The target is Gp9 from Mycolicibacterium: MSRRFGSQTVTFVTLTGTGVFDARGFEVTSPTEVPVVGCRHRPLSAQEASEMFGDVAKQVWKTTAPPEAAAVAAKSTGVLKEGGRTFHIIGGAQSFEDYNDPFKVTILSEIQGV

The starting design is a minibinder of 71 residues: PRAMFRRFRRLIAPRLRKNPRARRMIRRFDAEDIRLFDSGEISFAEFRRRFRDFVLIILATIEDAEEDANQ

Folding the sequences together gives this model.
């Protein structure tokens, strides 16, 4: 709660099942937005990725967040928003696995529109 | 695929020595996704997508540890 990594607010968009199913049998979901204060959200320093994959790393951002429930639950099916921009989450949230209680969460995302 | 993985390991080798978490993640990837490609369960295109995401996650993990060490 009290740990701050930066001054940014990152809003996590999660999909919540509605209990309604479409014609194909899949559950319809509704988006829920949860803001998390105290985040640092900036482009990833990824020179090695640029060497391997070209300029794809320029579009990737790293979020360091307090271990709030929305941040811990972030999944690659999810979206986050910061500064009026929308980001698609890459992989899941990375908590420190060597601790009983996580003290930070790292999330990678890619800016939408590329 | 093994050549791409070896190249990545060489590029990050100086930064990997001091990061046991990143080393564990690399071992897990080798056991899972490289094996899936070798068995034919995933295509090369799918492997490349997974490998790209893996590379980015590893680099973020290394950066986190380096930032913490500089605190």
């Amino acid at each position: 709660m009290s740990r701050r990594f930066g001054s940014q607010t990152v809003t996590f968009v999660t999909l919540t099942g509605t209990g309604v199913f479409d014609a194909r049998g899949f559950e319809v979901t509704s988006p829920t937005e949860v803001p998390v204060v105290g985040c640092r959200h900036r482009p990833l320093s990824a020179q090695e990725a640029s060497e391997m994959f070209g300029d794809v790393a320029k579009q990737v951002w790293k979020t360091t967040a307090p271990p709030e429930a929305a941040a811990v639950a972030a999944k690659s099916t999810g979206v986050l928003k910061e500064g009026g921009r929308t980001f698609h989450i890459i992989g899941g949230a990375q908590s420190f696995e060597d601790y009983n209680d996580p003290f930070k969460v790292t999330i990678l995302s890619e800016i939408q529109g590329v | 695929p093994r050549a791409m993985f070896r190249r990545f390991r060489r590029l990050i080798a100086p930064r990997l020595r001091k990061n046991p978490r990143a080393r564990r993640m690399i071992r897990r990837f080798d056991a899972e996704d490289i094996r899936l490609f070798d068995s034919g369960e995933i295509s090369f295109a799918e492997f490349r997508r997974r490998f790209r995401d893996f590379v980015l996650i590893i680099l973020a993990t290394i950066e986190d540890a380096e930032e913490d060490a500089n605190q």

The site on Gp9 combines a hydrophobic surface, formed by A49, M52, F53, V60, I90 and L108, with the basic residues R40, K62 and K104 and the acidic residues E48, D98 and E110. The binder's third helix supplies most of the interface. Its first helix meets target E48, E51 and M52, and its second reaches target S95, F96 and D98. All structures and effects on binding described here are computed predictions, not measurements. Each trial modifies the working design, the best found up to that point.

Trial 1 makes E67F and D68H in the third helix, where E67 forms salt bridges with target R40 and K62, and D68 with target K104. When the pair is modeled, the complex is destabilized, and neither replacement is kept. Both new rings merely graze the target, suggesting that they are poor substitutes for carboxylates beside this basic patch.

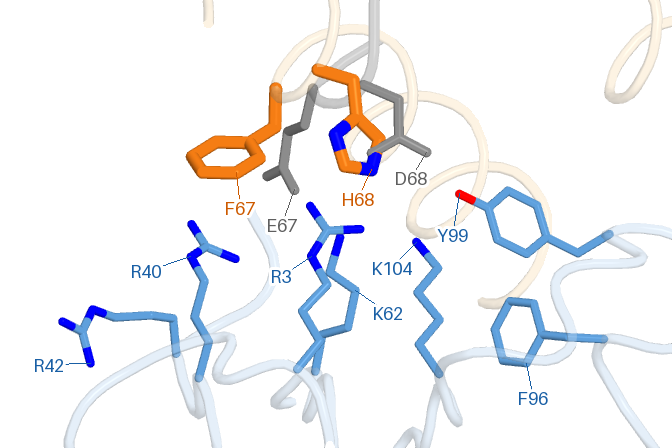
D68H and E67F near target R40, K62, Y99 and K104, with old side chains gray, new ones orange and target residues blue. These views use one predicted model apiece and draw its polar contacts as dashes; the discussion ignores those that don't recur across predictions.

Trial 2 combines I12N, R52I and E63V. In the first helix, I12 rests against target E48; in the third, R52 lies on target F53 and pairs with E110, while E63 pairs with target K62. The variant is predicted to bind worse than the working design and is dropped. N12 and I52 make only marginal contact, V63 touches target E48 and K62, and the binder shifts. Lost charge pairing is a plausible cause.

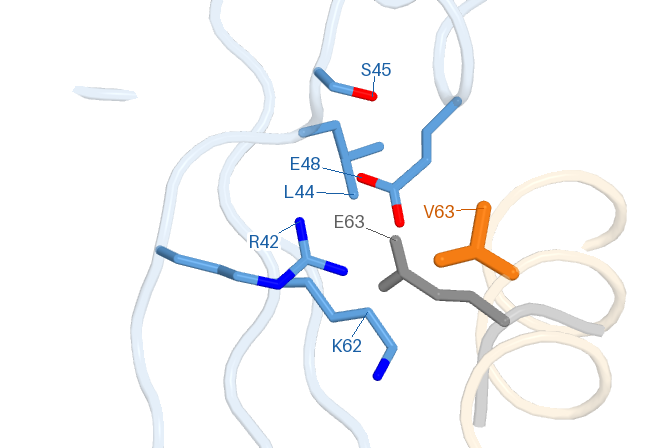
E63V beside target L44, E48 and K62.

Trial 3 introduces R28N, L56F and D64E. R28, in the second helix, grazes target E97; in the third, L56 contacts target V60, and D64 bonds to target K62 and T106. The predicted hold is neither firmer nor looser, so the working design stands. N28 loses contact, F56 spreads across target L44, A49, A57 and V60, and E64 pairs with target K62 and K104. A broader interface is evidently not always a better one.

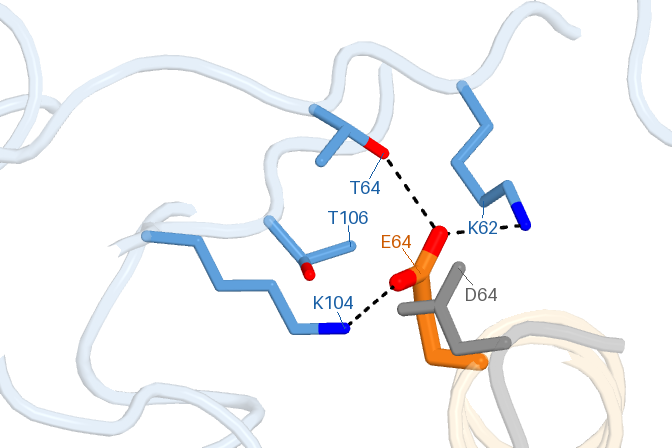
D64E among target K62, T64, K104 and T106.

Trial 4 makes R48K and D68N in the third helix, where R48 brushes target F53 and D68 pairs with target K104. Predicted affinity is similar, and the pair is not adopted. Neither new residue keeps a steady contact. The D68 salt bridge thus appears dispensable, which points to E67F as the likelier liability in trial 1.

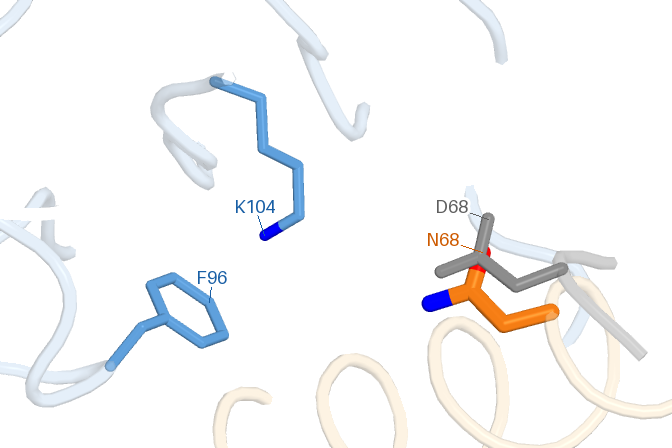
D68N near target F96 and K104.

Trial 5 combines R21H, R52A and E63L. R21, in the second helix, bonds to the backbone of target S95 and lies on F96; R52 and E63 form salt bridges with target E110 and K62. The modeled complex is destabilized, and the variant is set aside. In a shifted pose, H21 retains target F96, A52 disengages, and L63 meets target E48, M52 and K62. The same two bridges vanish as in trial 2, so at least one may matter.

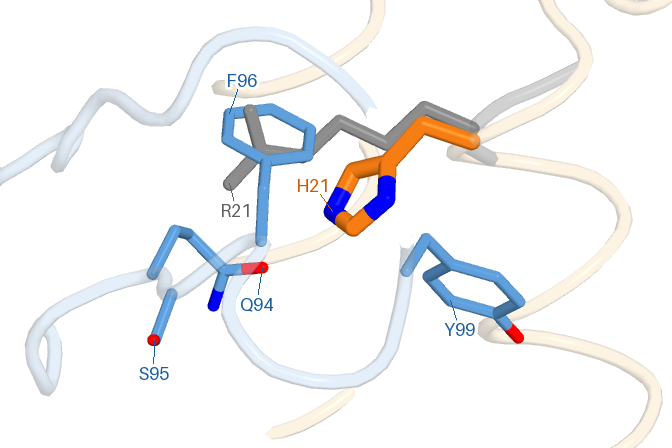
R21H near target S95, F96 and Y99, with the old binder laid onto the new pose.

Trial 6 places F51L, D53K and D64N along the third helix. F51 contacts target M52 and F53, D53 lies against target I90, and D64 bonds to target K62 and T106. The variant is predicted to bind better and becomes the working design. L51 keeps target F53, which binder R48 now also engages. K53 adds a hydrogen bond to the backbone of target I90, and N64 hydrogen-bonds to both former partners. Lysine can donate to a backbone carbonyl where aspartate cannot, which may help, although no replacement is tested alone.

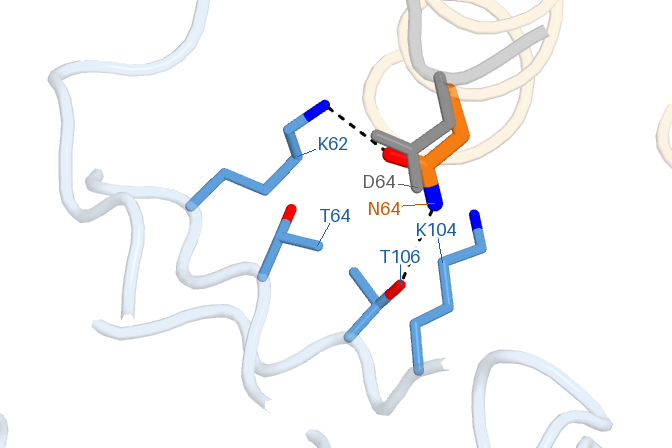
D64N among target K62, T64, K104 and T106.

Trial 7 makes R7A and K53N. R7, in the first helix, now only skims target E51 and M52, while K53 bonds to target I90. The computed hold is about as firm as before, and the working design stays. A7 makes no steady contact, and N53 touches target I90 without the hydrogen bond. That bond alone is therefore unlikely to explain trial 6.

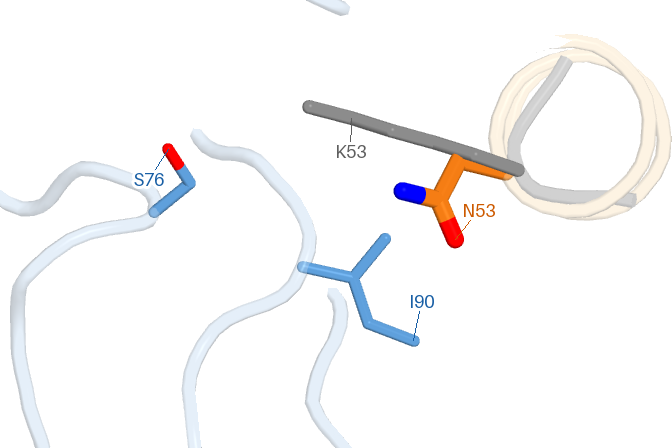
K53N beside target S76 and I90.

Trial 8 changes the same two residues through R7I and K53I, and adds F8E, replacing a ring that rests on target M52. Predicted affinity is far lower, and the variant is discarded. I7 and E8 are disengaged, I53 scarcely reaches target I90, and the shifted binder loses packing on target F53. Since positions 7 and 53 have tolerated other changes, the chief suspect is a charge placed where phenylalanine covered methionine.

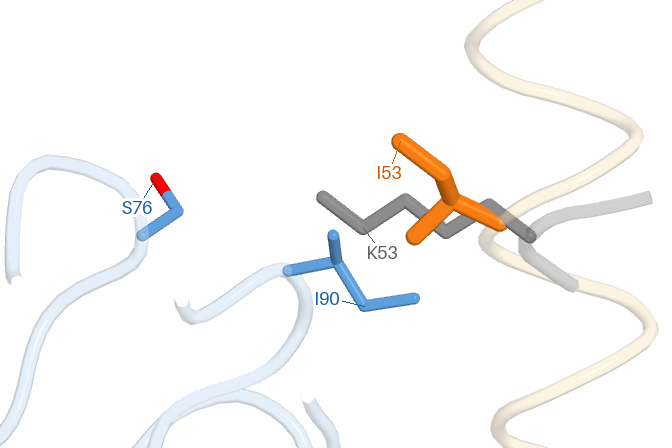
K53I beside target S76 and I90.

Trial 9 introduces R28K, L56W and N64W. In the working design, R28 pairs with target E97, L56 contacts target V60, and N64 bonds to target K62 and T106. When these are modeled, the complex is greatly destabilized, and none is kept. No reliable pose emerges, so new contacts cannot be assigned. Two tryptophans may exceed the room that accommodated phenylalanine and glutamate in trial 3.

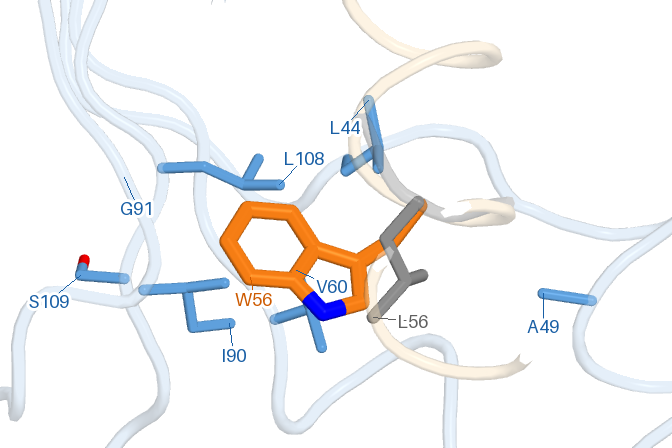
L56W near target L44, V60, I90 and L108, with the variant laid onto the earlier design's pose.

Trial 10 combines R7K with K18L and N19A. R7 skims target E51 and M52, whereas K18 and N19 occupy a loop with no lasting target contact. The variant is expected to bind better, and all three replacements are carried forward. K7 just reaches target E51, and the loop residues remain free. Elsewhere, binder R52 gains a salt bridge to target D55, and binder V55 meets target M52. Any benefit seems indirect, as the replaced residues' own contacts do not explain it.

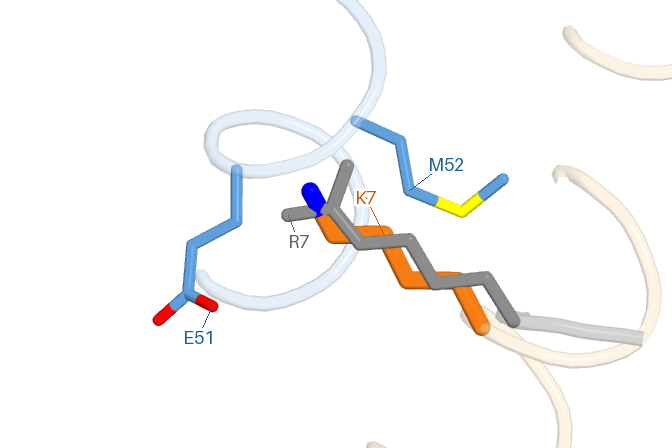
R7K beside target E51 and M52.

Trial 11 makes K7Y, R48I and K53H, at residues that respectively graze target E51, lie on target F53 and bond to target I90. The predicted hold is essentially unchanged, and the working design is retained. Y7 bonds to target E51 and covers M52, H53 preserves the backbone hydrogen bond, and I48 largely withdraws from target F53. Gains and losses may cancel.

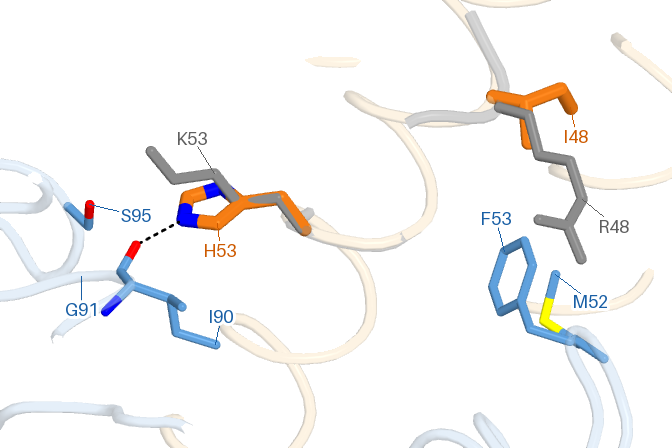
K53H and R48I near target M52, F53 and I90.

Trial 12 makes P1S at the amino terminus and I34L in the second helix, neither position being in steady contact with Gp9. Predicted affinity is higher, and this becomes the working design. The new residues also stay clear of the target, and the bridge from binder R52 to target D55 disappears. The contacts offer no explanation, though an effect on the binder's own fold is possible.

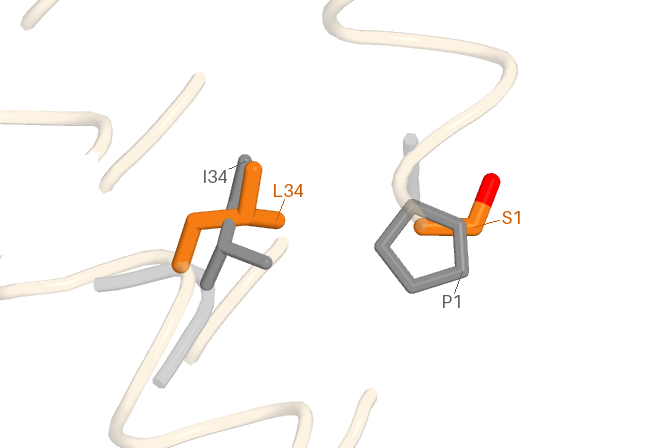
P1S and I34L, with no target residue close enough to be drawn.

Trial 13 combines M4I, I57F and A60I. M4, in the first helix, contacts target F53; in the third, I57 lies on target S95 and F96, and A60 on target F96 and L108. The modeled complex is strongly destabilized, and the variant is dropped. I4 only brushes target M52, F57 additionally reaches target G91 and L108, and I60 meets target L44, T106 and L108. Binder R21 loses its bond to target F96 and its salt bridge to D98. The added bulk may disturb the seating of the third helix.

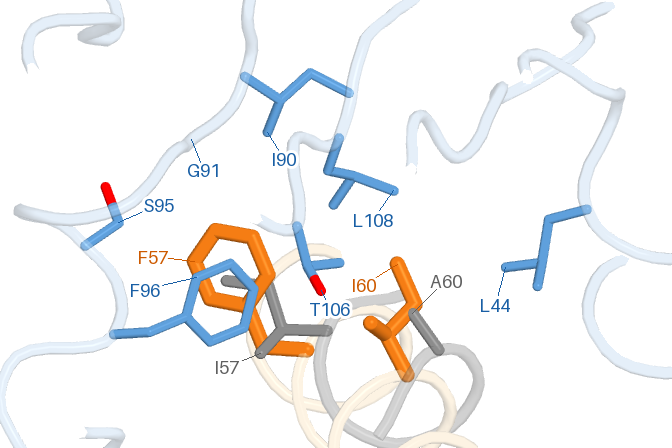
I57F and A60I among target L44, G91, F96, T106 and L108.

Trial 14 introduces F8L, L11I and R21M. F8 covers target M52, L11 contacts target E48 and E51, and R21 bonds to target F96 and D98. The variant is predicted to bind worse and is not retained. L8 hardly reaches target M52, I11 keeps only target E48, and M21 lies against target D98 and Y99. Thinner packing by the first helix and the loss of arginine's polar bonds could both contribute.

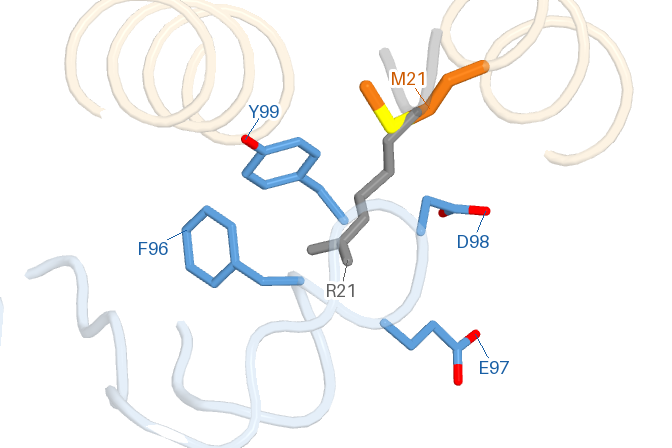
R21M beside target F96, E97, D98 and Y99.

Trial 15 makes L56I and A60V, where leucine contacts target V60 and alanine faces target F96 and L108. The computed hold is far looser, so the working design stands. I56 adds target L108 and the new valine adds target L44 and K62, but binder R21 and K53 lose their bonds to the target backbone. As in trial 13, enlarging position 60 may prevent a close fit. Both replacements are also β-branched, which helices tend to disfavor.

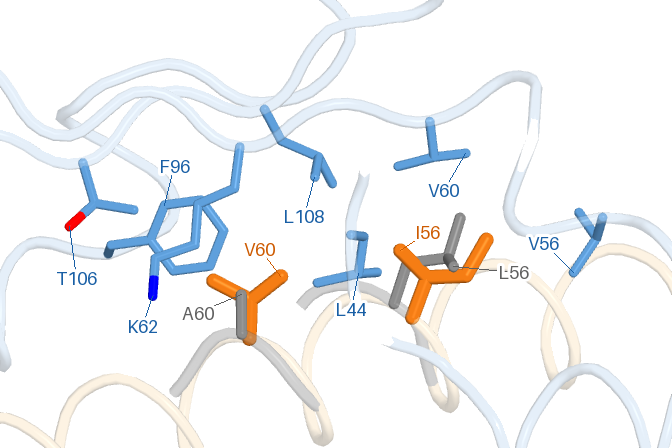
A60V and L56I among target L44, V60, K62, F96 and L108.

Trial 16 combines I12A, I57T and N64D. I12 rests on target E48, I57 on target S95 and F96, and N64 bonds to target K62 and T106. Predicted affinity is much lower, and nothing is carried forward. The binder docks differently, with A12 free, T57 against target F96 and F103, and D64 paired with target K104. Aspartate at 64 suited the starting pose, so trimming the two isoleucines may be the larger disturbance.

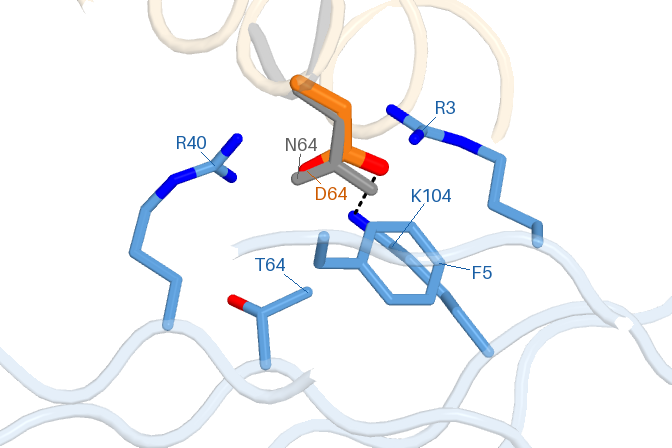
N64D near target F5, R40 and K104, with the old binder laid onto the new pose.

Trial 17 makes L11Y, L56I and A60D. L11 contacts target E48 and E51, L56 target V60, and A60 target F96 and L108. In the model the complex is severely destabilized, and the variant is discarded. The binder takes up another pose, with Y11 on target Q47, I56 on target F53, F96 and L108, and D60 paired with target R40, K62 and K104. The carboxylate may be leaving a hydrophobic seat for the basic patch, at the expense of the original fit.

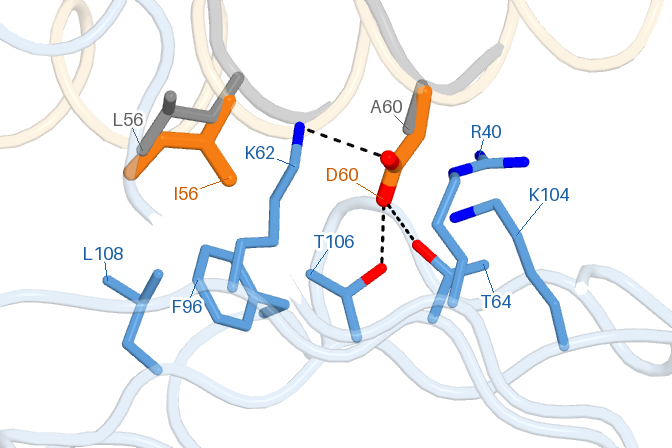
L56I and A60D near target R40, K62, F96, K104 and L108, with the old binder laid onto the new pose.

Trial 18 introduces K53E, L59K and E67Q. K53 bonds to target I90, L59 nestles against target A46, E48 and A49, and E67 pairs with target R40 and K62. The variant is predicted to bind far worse and is set aside. Its placement is too uncertain to read contacts from. Burying a lysine at 59 and neutralizing E67 are both plausible costs.

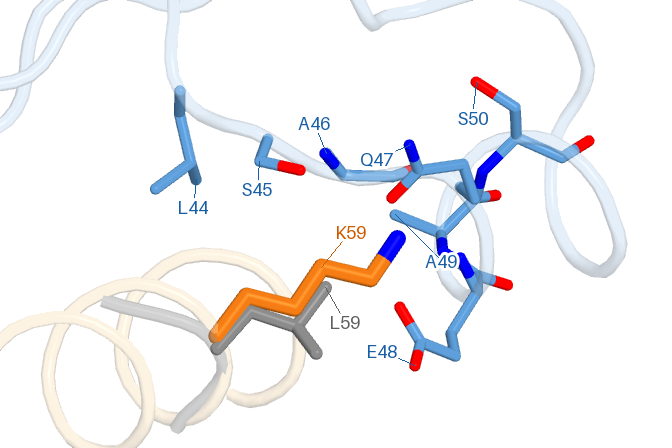
L59K near target A46, E48 and A49, with the variant laid onto the earlier design's pose.

Trial 19 combines R28S, L56M and E67R, at residues that engage target E97, target V60, and target R40 and K62, respectively. The expected hold is much looser, and the working design is unchanged. Again there is no dependable pose. Repulsion between R67 and the basic patch is a likely factor, consistent with the decline in every variant that loses this glutamate.

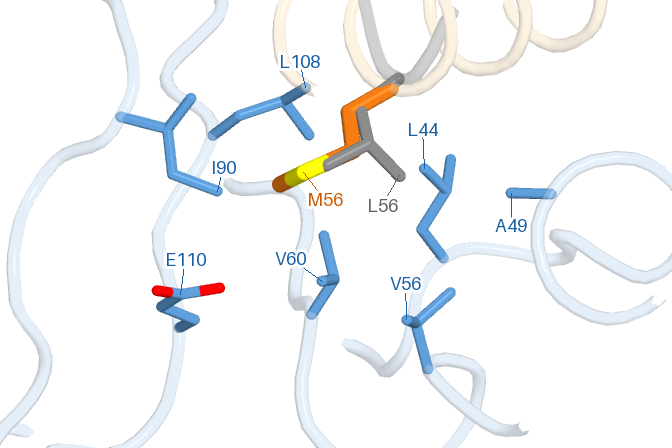
L56M near target L44, V60 and L108, with the variant laid onto the earlier design's pose.

The best design overall comes from trial 12 and carries P1S, R7K, K18L, N19A, I34L, F51L, D53K and D64N. It is predicted to bind far better than the starting design, through a confidently modeled interface.

Its sequence is: SRAMFRKFRRLIAPRLRLAPRARRMIRRFDAEDLRLFDSGEISFAEFRRRLRKFVLIILATIENAEEDANQ

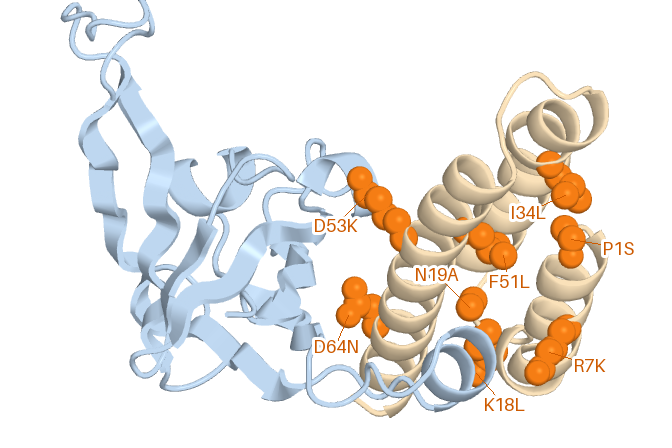
The whole final complex, with the target pale blue, the binder pale orange and side chains that differ from the start as orange spheres.

Against Gp9, the predictions favor a closely seated helix with a nonpolar face. Binder L51, V55 and L59 cover the target surface around A49, M52 and F53, binder L56 meets target V60, and binder I57 and a small A60 fit against target F96. The first helix extends this face with M4, an aromatic F8 on target M52, and aliphatic L11 and I12. Around it, the favored charges complement the target's: acidic E63 and E67 face the patch at target R40 and K62, while binder R15, R21 and R52 pair with target E48, D98 and E110. A compact polar residue at 64 bonds to target K62 and T106, and binder positions 7, 28, 48, 53 and 68 allow some variety.

Because the replacements come in groups, individual preferences remain inferences. With that reservation, the predictions disfavor enlarging binder position 60, placing charge at 8, 59 or 60, trimming the isoleucines at 12 and 57, pairing tryptophans at 56 and 64, and giving up the salt bridges at 67 or at 52 and 63 together.